User: My nanobody is modelled over a patch of strands and loops, with a little helix, on an MmcQ/YjbR family DNA-binding protein from Pantoea. What does that surface offer a binder?

Target: MTKTVTAILPGDVVQVINVDDKDDQANFRGDNGAVLSLPIVPYDVDGQQHHISIYSDDIPDERIKEAIRTGR

Starting nanobody: QVQLQESGGGLVQAGGSLRLSCAASGNTSSINWMGWYRQAPGKEREFVAAIRRGLSPGYADSVKGRFTISRDNAKNTVYLQMNSLKPEDTAVYYCASIFSGYWGQGTQVTVSS

Co-folded model of the target and the binder:
């Protein structure tokens, strides 16, 4: 079983990936081959549970919702 | 620059309850995401619950309906109320500033059958 994770990465880059339902970390590769590992947490939007992974604690709620809704 | 201190762990019989606390100190004003992870012997650490400042909490499926995370921003303290405990909940529980990378030292919870 997999779950969809909306990630916001350095440079405000959004990726939407699928990971195993049991994963609580997601790995992201940059163009230079460096790997960034970020926590996955639940996030509710309009009564629906989503999963997110964000590179910074202070990303605003509105940006997270936009990334979920648009994939960008 | 942030220290996290867990408390409230202990030994409890199956079906019982415990309340964990996590007090944060230092440069805490910009920490929005706090949560709990747990690690049982011989297992990988796993996510338990998260709470954002002022937002609804989120939970791992294995604890939904039994555990409640809450936050007192005035005290810089996060709580985990654990009800209907099962032996499989036995673990060291860690408080974390999830997206800032600060961790507590852990508190042991042991649930006997």
């Amino acid at each position: 079983m997999t779950k969809t994770v909306t990630a916001i990465l350095p440079g405000d880059v959004v990726q939407v990936i699928n990971v195993d339902d049991k994963d609580d970390q997601a790995n992201f590769r940059g163009d230079n081959g460096a790997v960034l590992s970020l926590p996955i947490v639940p996030y509710d939007v309009d009564g629906q549970q989503h999963h997110i992974s964000i590179y910074s604690d202070d990303i605003p709620d509105e940006r997270i919702k936009e990334a979920i809704r648009t994939g960008r | 620059q942030v220290q996290l201190q867990e408390s409230g762990g202990g030994l409890v019989q199956a079906g019982g309850s415990l309340r964990l606390s996590c007090a944060a100190s230092g440069n805490t004003s910009s920490i929005n995401w706090m949560g709990w992870y747990r690690q049982a012997p011989g297992k990988e650490r796993e996510f338990v619950a998260a709470i954002r400042r002022g937002l609804s909490p989120g939970y791992a499926d294995s604890v939904k309906g039994r555990f409640t995370i809450s936050r007192d921003n005035a005290k810089n303290t996060v709580y985990l109320q654990m009800n209907s405990l099962k032996p499989e909940d036995t673990a060291v529980y860690y408080c974390a500033s999830i997206f800032s990378g600060y961790w507590g030292q852990g508190t042991q919870v042991t649930v006997s059958s």

Reply: It offers hydrophobic strand residues, including Pro39, Val41, Pro42, Tyr43, Ile52 and Ile54, alongside the acidic Asp24, Asp44, Asp57 and Asp61. Numbering runs sequentially along each chain, without an antibody scheme.

The binder's Trp33, Ala50, Ile98 and Phe99 all meet target Val41. Binder Asn32 and the backbone of Trp33 hydrogen-bond to target Asp57, framework Phe47 rests against target Asp24 and Pro42, and binder Arg52 forms a salt bridge with target Asp61. None of the binders here has been made or assayed, so all structures and outcomes are predictions.

User: Take the starting nanobody as the incumbent, the best design so far. What is your best estimate of whether lysine in place of its Pro57 strengthens, weakens or preserves binding?

Reply: Weakens, by this estimate. Binder Pro57, in CDR2, has no stable contact with the target, and lysine only grazes target Asp44, forming no salt bridge. Elsewhere, binder Arg52 gains a hydrogen bond to the backbone of target Ile59, while binder Asn32 loses one to target Asp57. That may be a poor exchange. The incumbent stays.

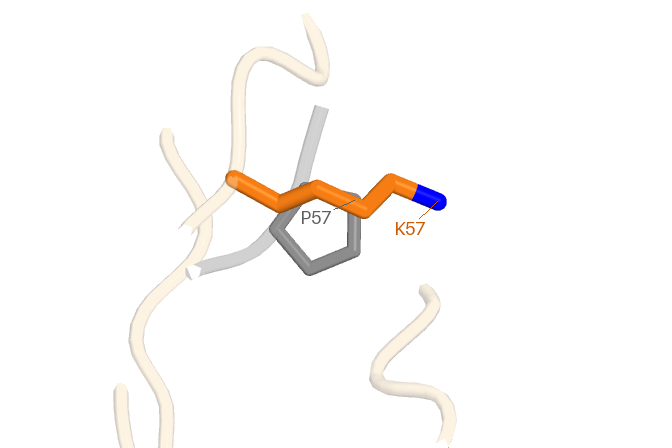
Lysine in place of binder Pro57, with the old side chain gray and the new one orange; target residues, blue in close-ups, are too distant to appear here. The close-ups each come from a single predicted structure, whose polar contacts are dashed; the text follows the consensus of the predictions, so the two can differ.

User: If histidine in place of Asn32 and glutamate in place of Phe99 were the only differences from the incumbent, would binding remain the same?

Reply: No, it is predicted to decrease sharply. In the incumbent, Asn32 in CDR1 makes several hydrogen bonds with target Asp57, and Phe99 in CDR3 lies against target Pro39, Val41, Ile54 and Asp57. The mutant cannot be placed reliably on the target. A carboxylate seems ill suited to hydrophobic neighbours and an aspartate, but this pair does not separate the effects of the two mutations.

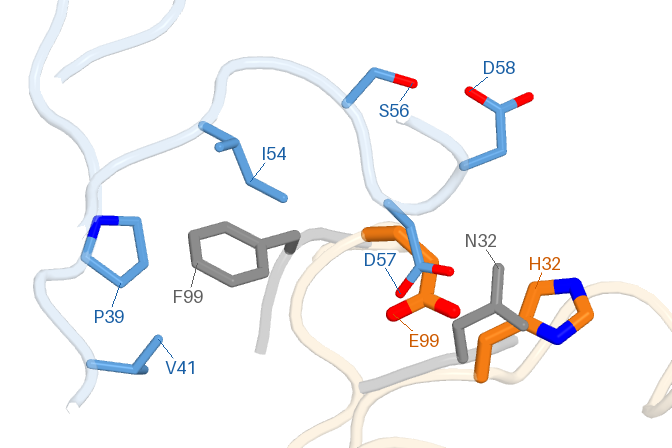
Histidine in place of binder Asn32 and glutamate in place of Phe99, overlaid on the earlier pose with target Pro39, Val41, Ile54 and Asp57.

User: With tryptophan in place of Pro57, does binding go down?

Reply: Yes, predicted binding goes down a long way. Where proline has no lasting contact, tryptophan just brushes target Pro42, which does not explain so large a loss. Proline restricts the backbone, so it may help shape CDR2.

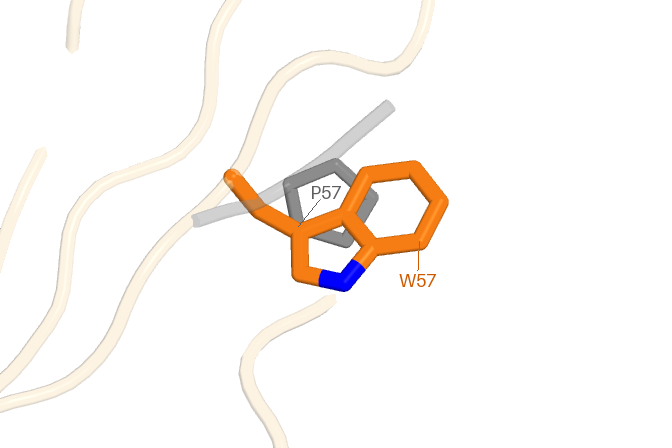
Tryptophan in place of binder Pro57, with no target residue near enough to draw.

User: If we put asparagine in place of Ser100, do we lose affinity?

Reply: No, predicted affinity is roughly kept. Serine at this CDR3 position hardly reaches target Asp57, whereas asparagine rests against it and forms a hydrogen bond. Binder Leu55 also gains contact with target Asp61. The new bond may only repay the cost of taking polar groups out of water. The mutation is not carried forward.

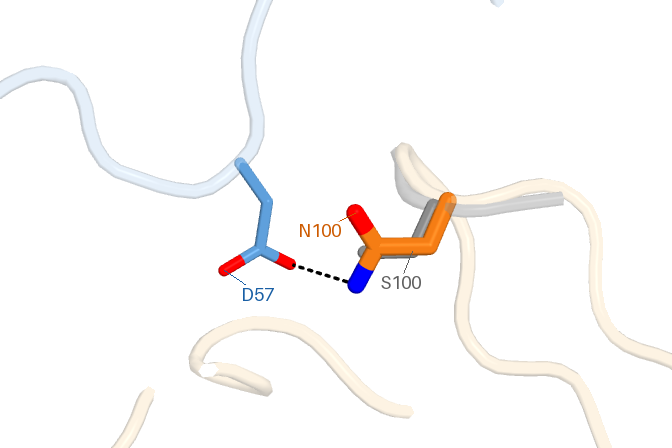
Asparagine in place of binder Ser100, beside target Asp57.

User: Which direction does binding move with leucine in place of Phe99?

Reply: Steeply downward, in the prediction. The phenyl ring spans target Pro39, Val41, Ile54 and Asp57, and with leucine no dependable bound arrangement emerges. Since leucine is also hydrophobic, the ring's size and flat shape probably matter.

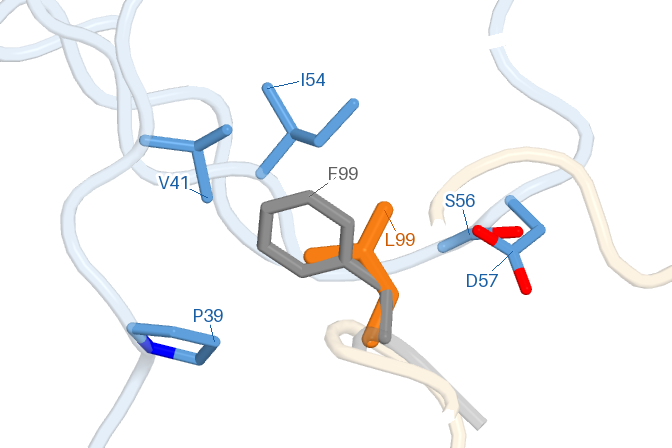
Leucine in place of binder Phe99, with target Pro39, Val41, Ile54, Ser56 and Asp57.

User: Is binding gained or reduced with leucine in place of Phe99 together with asparagine in place of Ser100?

Reply: Greatly reduced, as modelled. The incumbent has the ring's broad contact and serine's light touch on target Asp57, while the mutant's position is too uncertain to assign contacts. Leucine alone is very damaging and asparagine alone is about neutral, so losing the ring is the likely cause.

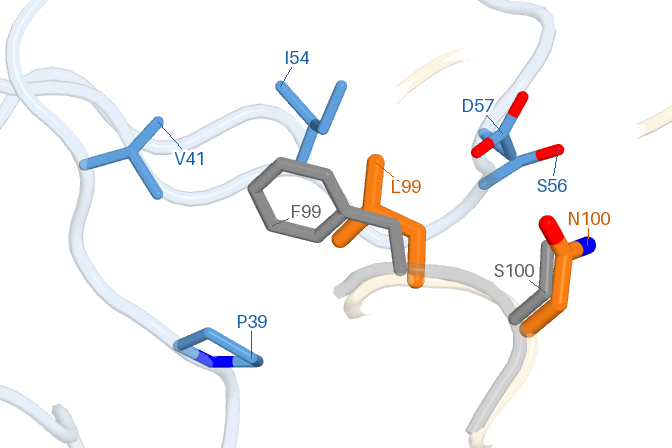
Leucine in place of binder Phe99 and asparagine in place of Ser100, overlaid on the earlier pose with target Pro39, Val41, Ile54 and Asp57.

User: Would you estimate that asparagine in place of Ile98 strengthens, weakens or preserves binding?

Reply: Weakens it severely, by this estimate. Binder Ile98, in CDR3, sits against target Pro39 and Val41, and the mutant finds no convincing fit. Those nonpolar side chains offer an amide no hydrogen bonds, which probably makes asparagine costly to bury.

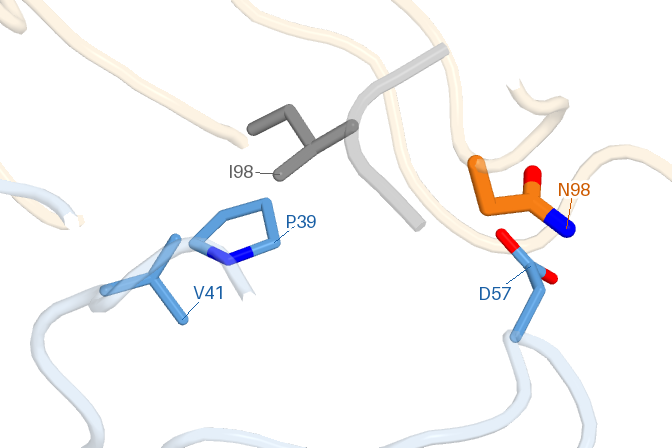
Asparagine in place of binder Ile98, overlaid on the earlier pose with target Pro39, Val41 and Asp57.

User: If leucine in place of Ser100 were the only difference from the incumbent, would binding remain the same?

Reply: No, it is predicted to increase. Leucine settles against target Asp57, which serine only skims. Asparagine reaches that residue too without helping, so the advantage may lie in adding contact without burying another polar group. This mutant becomes the incumbent.

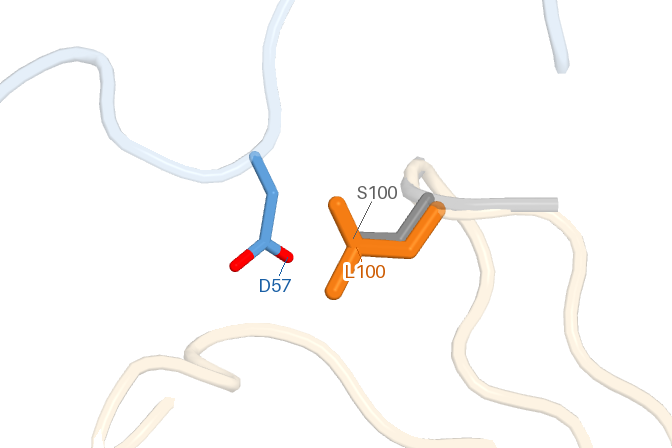
Leucine in place of binder Ser100, beside target Asp57.

User: With asparagine in place of Arg52 on that new incumbent, does binding go down?

Reply: No, predicted binding goes up instead. Although this CDR2 arginine forms a salt bridge in the starting design, in the incumbent it only brushes target Ile59, Pro60 and Asp61. Asparagine hydrogen-bonds to Asp61, on the target's helix, while binder Asn32 gives up one bond to target Asp57. A short side chain may be cheaper to hold still than a long, flexible one. The incumbent now carries Asn52 and Leu100.

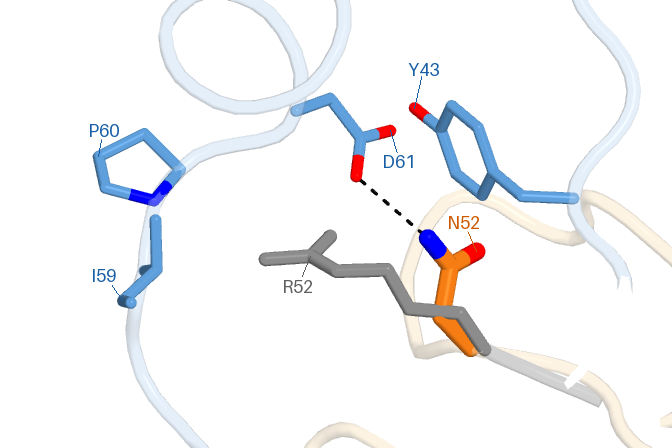
Asparagine in place of binder Arg52, with target Tyr43, Ile59, Pro60 and Asp61.

User: If we put leucine in place of Phe99 in this background, do we lose affinity?

Reply: Yes, computed affinity falls heavily. Leucine keeps the contacts with target Pro39, Ile54 and Asp57 but misses Val41, and binder Ala50 loses its contact with Val41 too. This suggests that the ring helps seat the binder on that strand.

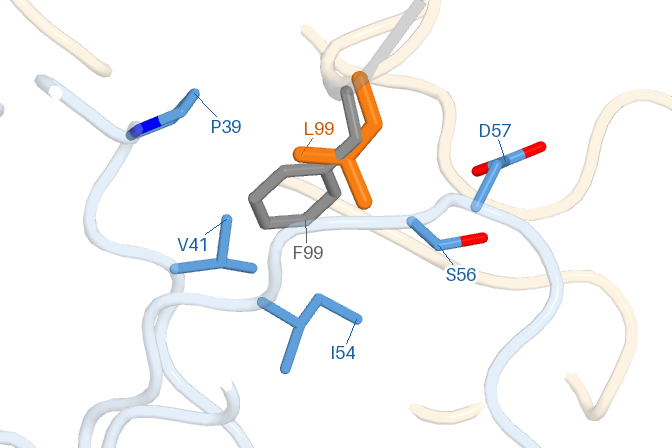
Leucine in place of binder Phe99, among target Pro39, Val41, Ile54, Ser56 and Asp57.

User: Which direction does binding move with asparagine in place of Ser30 and arginine in place of Tyr59?

Reply: Far downward, by prediction. Both before and after, binder position 30 in CDR1 grazes target Asp57, and position 59 in CDR2 grazes target Pro42 and Gln49. The contacts do not explain the drop, and neither mutation can be singled out.

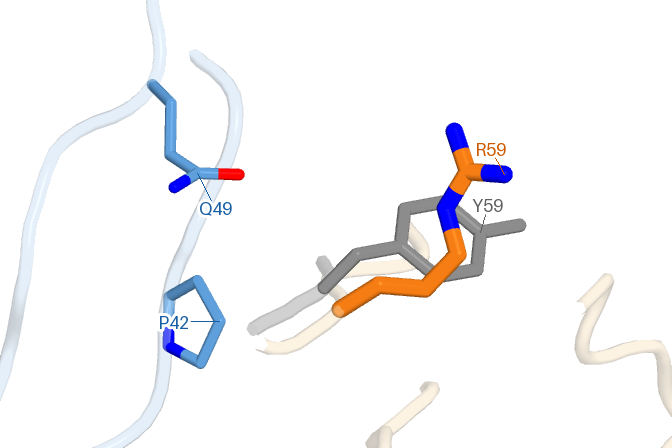
Arginine in place of binder Tyr59, with target Pro42 and Gln49.

User: Is binding gained or reduced with histidine in place of Ser30?

Reply: Neither; predicted binding is essentially unchanged. Histidine, like serine, makes only glancing contact with target Asp57, so the position seems peripheral. The incumbent keeps serine.

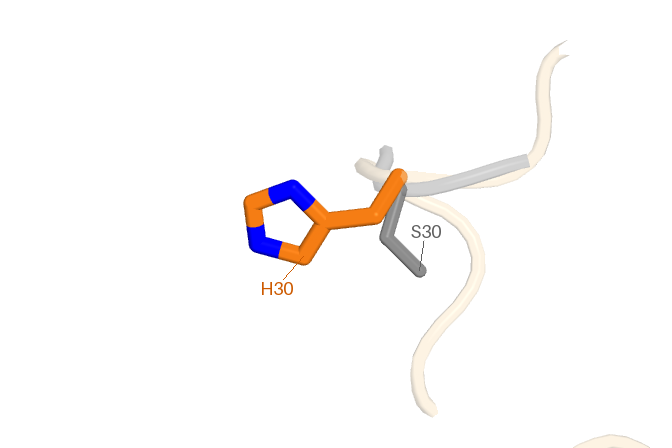
Histidine in place of binder Ser30, with no target residue close enough to show.

User: By your best estimate, does lysine in place of Ala50 strengthen, weaken or preserve binding?

Reply: Weakens it drastically, by this estimate. The methyl group of this CDR2 alanine fits against target Val41, and the lysine mutant has no trustworthy placement. There is probably too little room for a long side chain, and the hydrophobic surroundings would disfavor its charge.

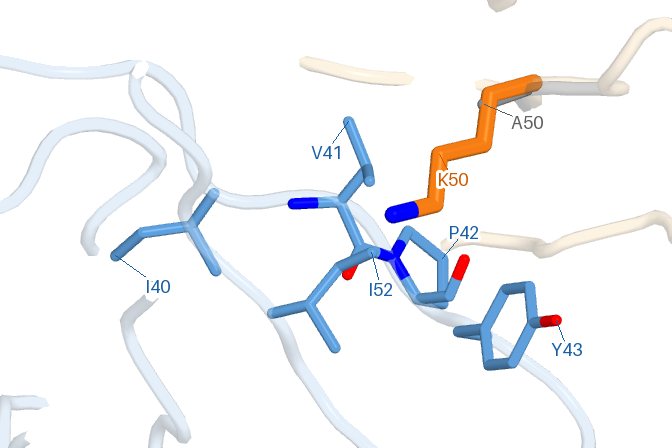
Lysine in place of binder Ala50, overlaid on the earlier pose with target Ile40, Val41, Pro42, Tyr43 and Ile52.

User: If phenylalanine in place of Leu100 were the only difference from the incumbent, would binding remain the same?

Reply: No, it is expected to decrease. Both side chains lie against target Asp57, so the contacts alone give no reason. The larger, rigid ring may fit less comfortably than leucine, which stays.

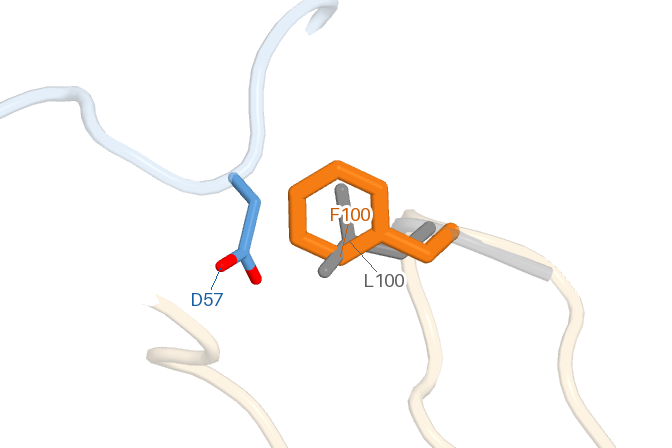
Phenylalanine in place of binder Leu100, beside target Asp57.

User: With aspartate in place of Asn32, does binding go down?

Reply: Yes, modelled binding goes down sharply. Binder Asn32 nestles against target Asp57, with hydrogen bonds involving the backbone of each, and the mutant's bound position is unresolved. Aspartate has nearly the same shape, but it lacks the amide's hydrogen-bond donor and would put a negative charge beside another. Either could account for the loss.

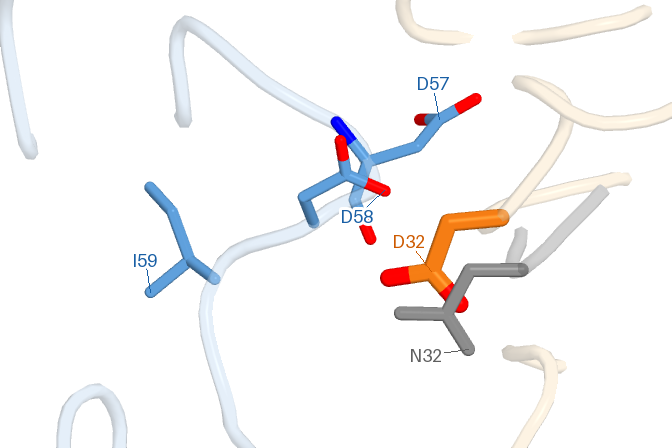
Aspartate in place of binder Asn32, with target Asp57, Asp58 and Ile59.

User: If we put asparagine in place of Ser56 and lysine in place of Pro57, do we lose affinity?

Reply: No, we gain it, according to the prediction. Binder Ser56, in CDR2, scarcely meets target Tyr43, whereas asparagine lies against Tyr43 and Asp44 and hydrogen-bonds to the Asp44 backbone. Lysine adds a faint touch on target Asp44 where proline has no steady contact.

Lysine alone is unfavorable in the starting design, which hints that asparagine supplies the benefit. However, the background differs and Asn56 is never examined alone, so the gain belongs to the pair. Both mutations are carried forward.

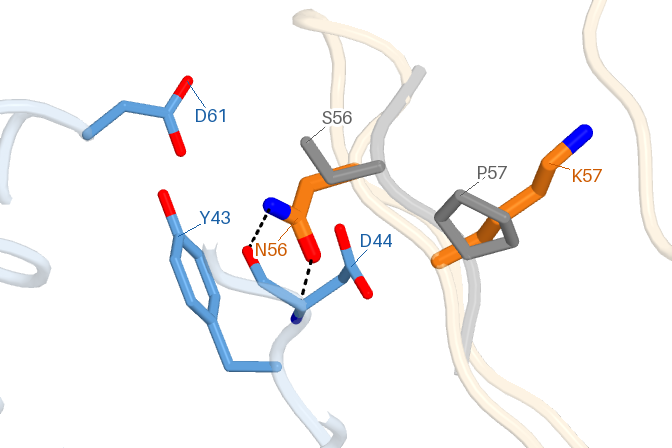
Asparagine in place of binder Ser56 and lysine in place of Pro57, with target Tyr43, Asp44 and Asp61.

User: Which design is best overall?

Reply: The present incumbent, with asparagine in place of both Arg52 and Ser56, lysine in place of Pro57 and leucine in place of Ser100. It is predicted to bind far better than the starting nanobody, and its interface is modelled with confidence.

Final nanobody: QVQLQESGGGLVQAGGSLRLSCAASGNTSSINWMGWYRQAPGKEREFVAAINRGLNKGYADSVKGRFTISRDNAKNTVYLQMNSLKPEDTAVYYCASIFLGYWGQGTQVTVSS

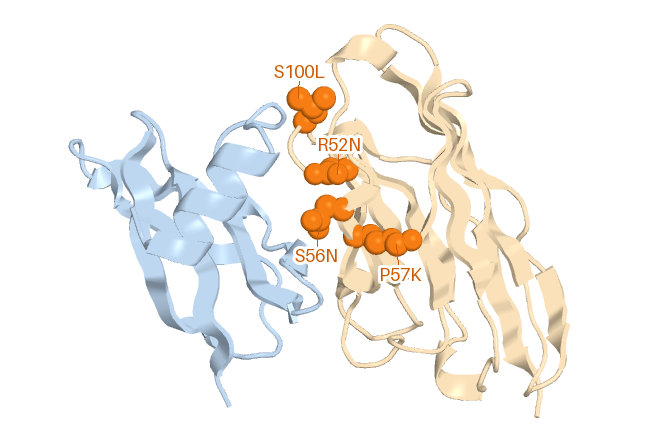
The whole final complex, with the target pale blue, the binder pale orange and the side chains that differ from the start as orange spheres.

User: What does this target want from a binder?

Reply: The predictions favor a closely fitted hydrophobic core around target Val41, with an aromatic ring at binder position 99, nonpolar isoleucine at 98 and small alanine at 50. Binder Trp33 and Phe47 extend that surface, though no mutant probes them.

Around the target's aspartates, they favor mostly neutral side chains. Binder Asn32 hydrogen-bonds to target Asp57, binder Asn52 to target Asp61, and binder Asn56, accompanied by Lys57, to the backbone of target Asp44. At binder position 100, leucine fares better than serine, asparagine or phenylalanine.

They argue against shrinking binder Phe99 to leucine, making position 98 polar, putting a long charged residue at 50, adding an acid at 32, or replacing Pro57 on its own with lysine or tryptophan. Acidic as this surface is, simply adding positive charge brings no predicted gain in these mutants; snug packing and well-placed amides are the better guide.